Designing a minibinder for the MAM domain of thyroid hormone-induced protein B

A phenylalanine on a loop marks this site on the MAM domain of Xenopus laevis thyroid hormone-induced protein B, amid other hydrophobic side chains and several arginines. Nothing here is measured in a lab: a computational model supplies both the structures and the outcomes.

Target sequence: GKCTFEKNDCGFEQEWQRRGIWHRIQGRTPTFYTGPNGDHTSGVGYYMYIEATNMVFGQKAKLISRPLRAVAGKQCLTFYYHMYGAGTGLLNVYLTKEGDINKDTLLWTRKGEQSITWLKAQMEYESEQQHKIVFEAVRGISIRSDIAIDDILFQNGPCND

Starting binder, 63 residues: GKNLGGMSKEELIEEIKDDIKFILTQIIDILLNIAEKVEDKDPELVKKLMRMIKILVKIILNL

Backbone model:
Amino acid sequence: GKCTFEKNDCGFEQEWQRRGIWHRIQGRTPTFYTGPNGDHTSGVGYYMYIEATNMVFGQKAKLISRPLRAVAGKQCLTFYYHMYGAGTGLLNVYLTKEGDINKDTLLWTRKGEQSITWLKAQMEYESEQQHKIVFEAVRGISIRSDIAIDDILFQNGPCND
Amino acid sequence: GKNLGGMSKEELIEEIKDDIKFILTQIIDILLNIAEKVEDKDPELVKKLMRMIKILVKIILNL
């Protein structure tokens, strides 16, 4: 199914931390010269982002999917991301298999400033075990390093270009 | 130190380290802002500010 963040956080969970969590927000982010002016779909809806001002340099914030059942064959993950700001750090996507979080598989990564606009990310993966998808943002060197995601979609089968 | 409610001594030490890292991060943000404002006017000050930032980064990473 598709997650637009319009009603809730779609069952995504976060590990408790004093600082450095993903926030569900509507509209423009608070810090100038970083972050989107609105969500990907409508510009006025909700999306998830990290607020670099409230984070420690290099701090990781993880947004963790609900458990996903094992499926033979390819799966396609699509989402939109926003990485604008001179100090932007990292956005990573991991596959975590049941019972072994120390052996996460990196599916996708982007480092640094990408675009002032929302961009599409698409990747294929397979898991014959129950698993979770983890979106990990890493705070960059400055407050101009907000990272946002929206419109997360899981589909059976390979990705279509 | 001592336990404070349900928090162990080790947990309190980690919270203090996190607070220190946050303060150092705030200082880096200030130094970067100053460096940006004087970028074309005082390049020697920018060099000094960038050296200070490198030191602060190392401290954060080793706490």

The binder's first helix runs from target R18 and R19, past V56 and F57, to R139 and the loop from I141 to R144. Its second helix also meets target F57. Each candidate adds mutations to the reference, the best binder so far.

Problem: The first candidate changes D to Y at position 29. Binder D29 forms a salt bridge with target R139, rests against target I143 and hydrogen-bonds to its backbone. What happens?

Solution: The candidate is far less likely to bind, by the model, and is dropped. It has no reliable placement on the target. Tyrosine probably cannot replace a small acid that pairs with an arginine.

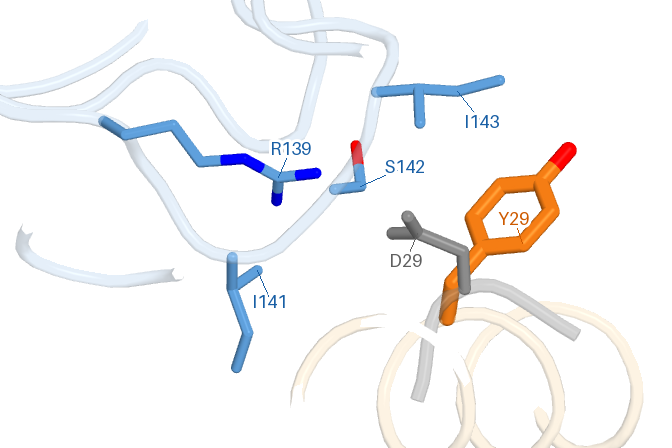
D to Y at position 29, with the old side chain gray, the new one orange, and target R139, I141, S142 and I143 blue. In every panel, a dashed line is a polar contact in that particular model; a bond that most other predictions lack is treated as absent in the text.

Problem: The mutations are Q to K at position 26 and P to K at position 43. Binder Q26 grazes target T53, while P43, in the second helix, makes no lasting contact. How does binding respond?

Solution: The pair is predicted to improve binding and enters the reference. Binder K26 hydrogen-bonds to the backbone of target T53, despite lying near the like charge of target R139, and K43 stays uninvolved. The new bond may explain the gain, but neither mutation is tested alone.

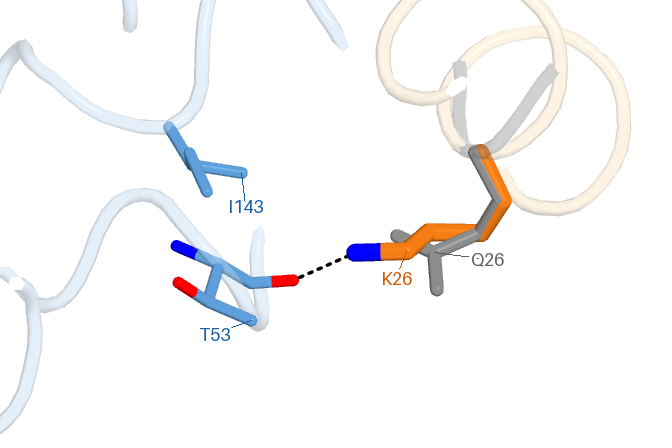
Q to K at position 26, with target T53 and I143.

Problem: Binder D18 forms salt bridges with target R18 and R19, and K26 bonds to target T53. What follows from D to Q at position 18 with K to L at position 26?

Solution: The modelled interaction gets weaker, so the reference stands. Q18 only brushes target R19 and V56, and L26 has no steady partner. Binder E15 trades its packing against target R18 for a salt bridge, apparently too little to offset the lost polar contacts.

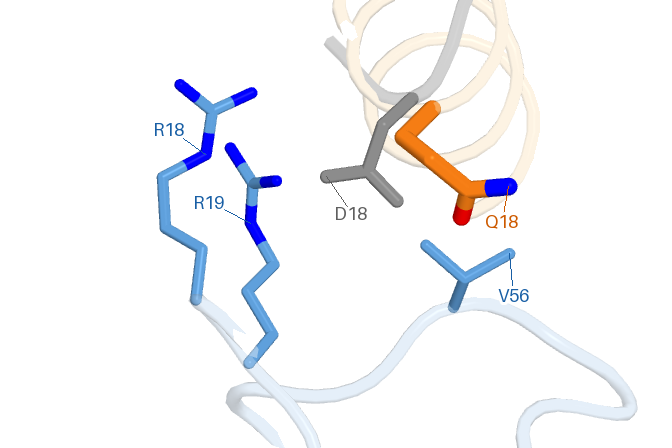
D to Q at position 18, with target R18, R19 and V56.

Problem: This candidate has E to Q at position 15 and L to F at position 61. Binder E15 meets target R18 through packing and a backbone hydrogen bond, and L61 lies against target F57. What is the effect?

Solution: Predicted binding is about the same, and neither mutation is kept. Q15 still leans on target R18 but lacks the hydrogen bond, and F61 has no consistent contact. The lost contacts may contribute little.

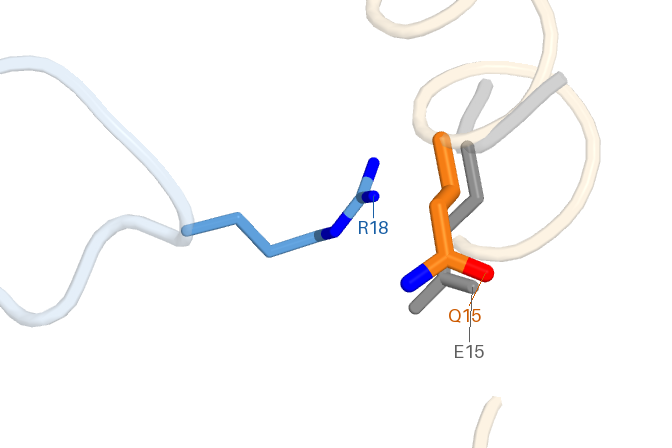
E to Q at position 15, with target R18.

Problem: Binder D18 pairs with target R18 and R19, while binder F22 nestles among target R19, N54, M55 and V56. What do D to H at position 18 and F to V at position 22 do?

Solution: They are expected to hurt greatly and are discarded. The model cannot place the binder with confidence. Losing the charge, the large hydrophobic ring or both could be responsible.

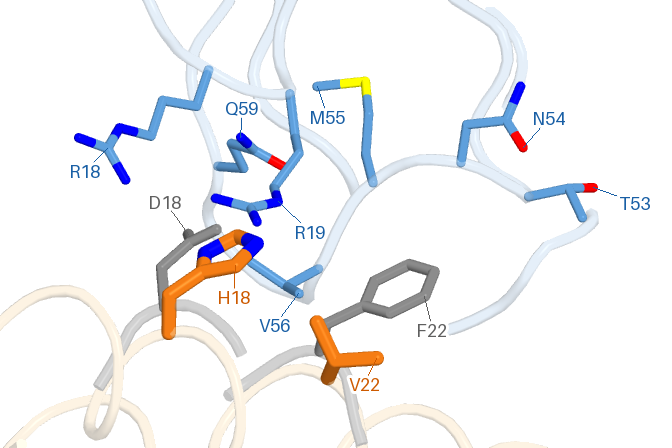
D to H at position 18 and F to V at position 22, with target R18, R19, T53, N54, M55, V56 and Q59.

Problem: The only mutation is K to V at position 21, where the lysine lies against target V56. How does the candidate fare?

Solution: The modelled interaction gets much weaker, with no dependable arrangement of the complex, and K21 stays. Lysine's long carbon chain may reach target V56 where valine cannot. Valine, branched close to the backbone, also suits a helix less well.

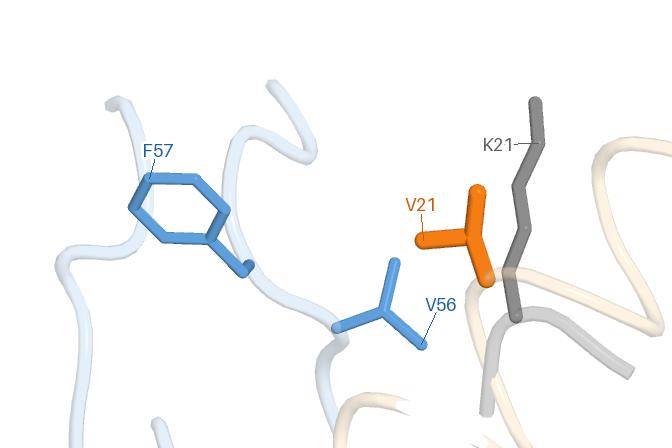
K to V at position 21, with target V56 and F57.

Problem: Now F to V at position 22 comes alone, replacing the ring that touches target R19, N54, M55 and V56. What is predicted?

Solution: It is predicted to impair binding severely, so F22 remains. The binder again lacks a clear placement, showing that this mutation is damaging even with D18 intact. Valine is probably too small to cover the same surface.

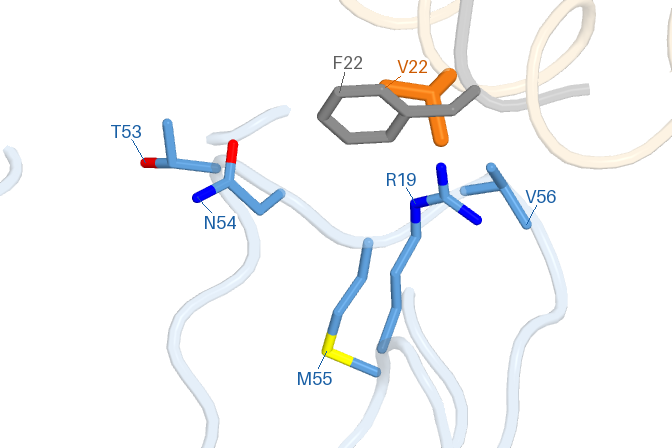
F to V at position 22, with target R19, T53, N54, M55 and V56.

Problem: A candidate combines F to E at position 22 with E to W at position 36. Binder F22 sits between target R19 and the loop carrying V56, and binder E36 forms a salt bridge with target R144. What results?

Solution: By the model, it is far less likely to bind, and it is set aside. No trustworthy complex emerges. Glutamate may be a poor substitute for a hydrophobic ring, and tryptophan cannot form a salt bridge, but their effects are not separated.

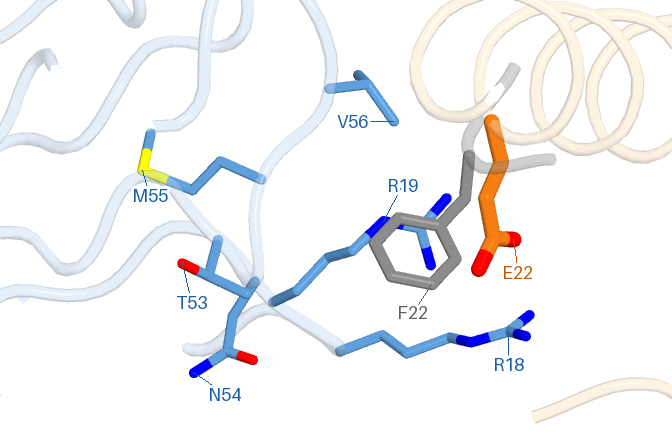
F to E at position 22, with target R18, R19, T53, N54, M55 and V56.

Problem: Binder V57, in the second helix, touches target F57. What does V to A at position 57 do?

Solution: It is expected to help, and this candidate becomes the reference. A57 still touches target F57, so the contacts alone do not explain the gain. Alanine may leave the ring more room or steady the helix.

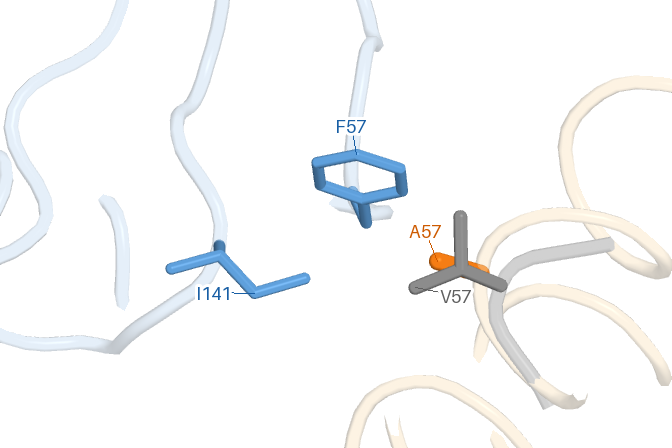
V to A at position 57, with target F57 and I141.

Problem: Next come E to Y at position 15 and N to E at position 33. Binder E15 has packing and a backbone hydrogen bond with target R18, while N33 has no regular partner. How does the interaction respond?

Solution: The modelled interaction gets stronger, and both mutations are carried forward. Y15 keeps the same kinds of contact and E33 gains none, leaving the cause unclear. The ring might lie well against target R18, or E33 might suit the site's positive charge from a distance.

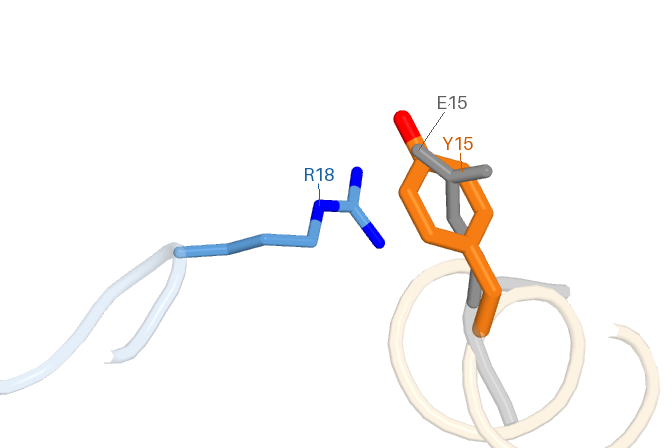
E to Y at position 15, with target R18.

Problem: Binder I28 rests on target I141, and binder E36 pairs with target R144. What comes of I to N at position 28 with E to N at position 36?

Solution: The pair is expected to hurt badly, and the reference is unchanged. The binder's position becomes uncertain. Asparagine offers neither a hydrophobic surface nor a charge, and either loss could matter.

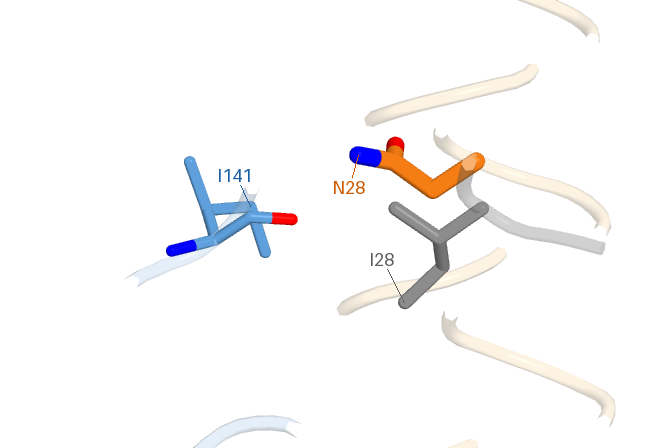
I to N at position 28, overlaid on the reference's pose, with target I141.

Problem: The mutations are K to M at position 21 and I to L at position 28, whose original side chains touch target V56 and I141 respectively. What happens to binding?

Solution: They are predicted to impair binding and are not kept. M21 still meets target V56 and L28 reaches target F57 and I141, but binder I53 loses its contact with target I141. Leucine's different branching may disturb the packing, or lysine's charge may be missed.

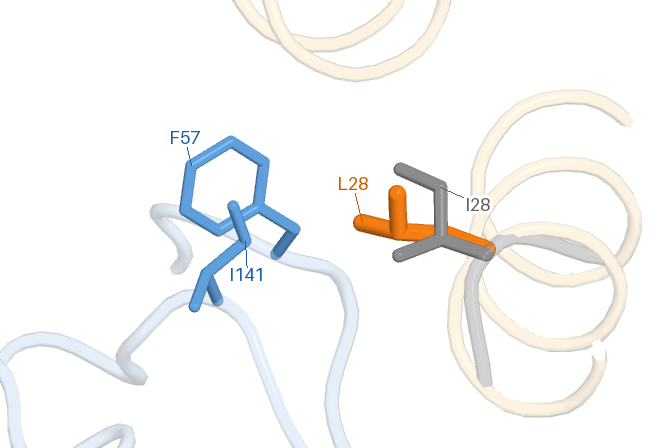
I to L at position 28, with target F57 and I141.

Problem: In the second helix, binder I53 touches target I141 and binder L61 touches target F57. How do I to F at position 53 and L to I at position 61 fare?

Solution: The modelled interaction gets far weaker, so the reference holds. Both new residues keep the old partners, and the contacts give no explanation. A bulkier ring or altered branching might change how the helices fit together.

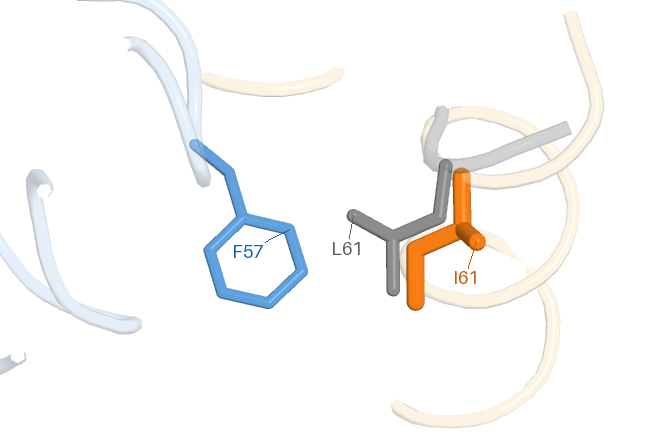
L to I at position 61, with target F57.

Problem: This candidate carries K to H at position 21 and K to A at position 26. Binder K21 lies along target V56, and K26 bonds to the backbone of target T53 near R139. What is the outcome?

Solution: The model finds it much less likely to bind, and both lysines stay. It has no convincing docked position. Shorter side chains may fail to reach their partners, though the share of each mutation is unknown.

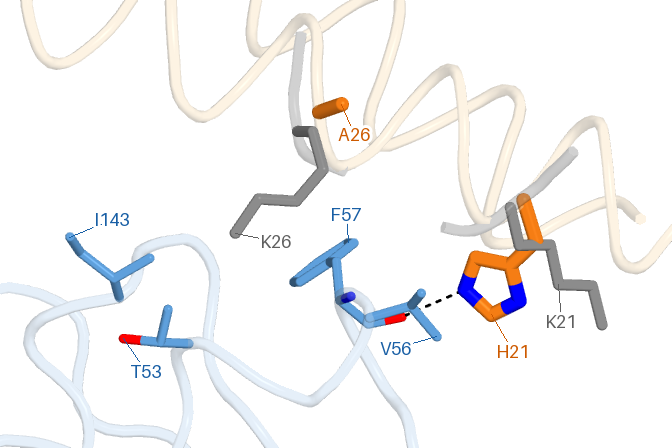
K to H at position 21 and K to A at position 26, with target T53, V56, F57 and I143.

Problem: In the current reference, binder D29 pairs with target R139 and touches target I143. What does D to I at position 29 bring?

Solution: It is predicted to impair binding sharply, and D29 is retained. As with tyrosine, the model cannot settle on a complex. Both results suggest that a small acid facing target R139 matters more than hydrophobic surface beside target I143.

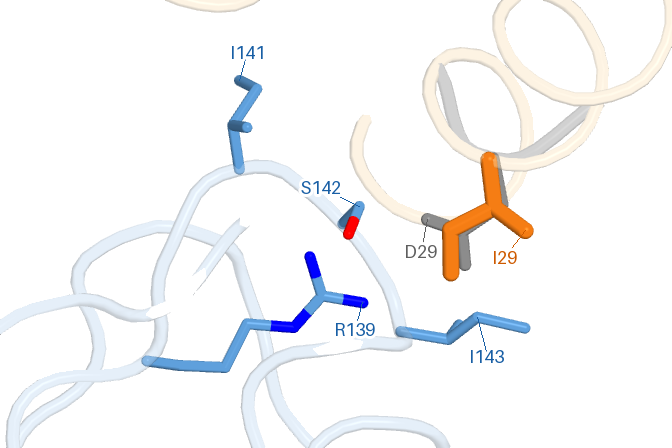
D to I at position 29, overlaid on the reference's pose, with target R139, I141, S142 and I143.

Problem: Binder D19 forms salt bridges with target R18 and R19, and binder F22 covers target R19, N54, M55 and V56. What follows from D to E at position 19 with F to Q at position 22?

Solution: They are expected to hurt greatly and are dropped. E19 pairs only with target R18, while Q22 touches and hydrogen-bonds to target R19 but leaves the other partners. Binder Y15 loses its backbone bond to target R18, binder T25 stops packing against target F57, and binder K26 is no longer near target R139. Such scattered changes suggest that the helix shifts.

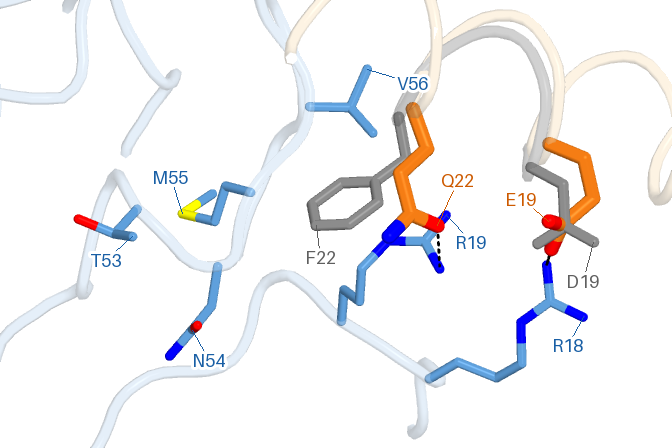
F to Q at position 22 and D to E at position 19, with target R18, R19, T53, N54, M55 and V56.

The best design carries E to Y at position 15, Q to K at position 26, N to E at position 33, P to K at position 43 and V to A at position 57. By the model, it is far more likely to bind than the starting binder, and its interface is predicted with confidence.

Final sequence: GKNLGGMSKEELIEYIKDDIKFILTKIIDILLEIAEKVEDKDKELVKKLMRMIKILAKIILNL

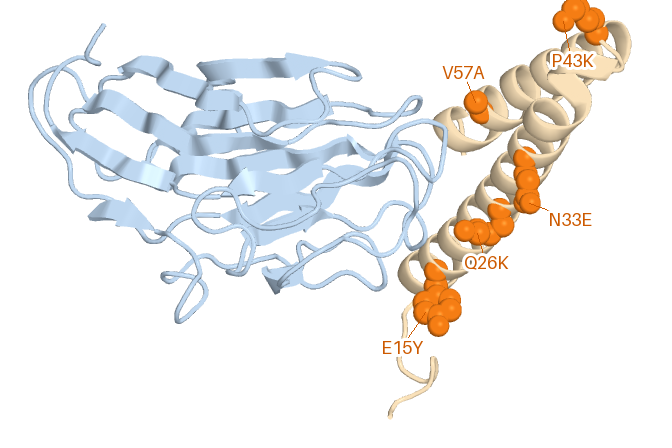
The whole final complex, with the target pale blue, the binder pale orange and the side chains that differ from the start as orange spheres.

The predictions favor acids facing the target's arginines: binder D18 and D19 at R18 and R19, binder D29 at R139, and binder E36 at R144. The evidence is clearest for D29, the only one mutated alone. They also favor a large hydrophobic ring at binder position 22 and a long lysine at 21, both against target V56, with binder T25 bonding to the backbone of target F57.

Around target F57 and I141, the predictions prefer a small alanine at binder position 57, alongside I28, I53, I60 and L61. Binder Y15 and K26 belong to the preferred combination, though each arrives with another mutation. By the model, the things to avoid are replacing the acid at 29 with a bulky neutral residue, removing the ring at 22, putting valine at 21, and treating hydrophobic side chains as interchangeable.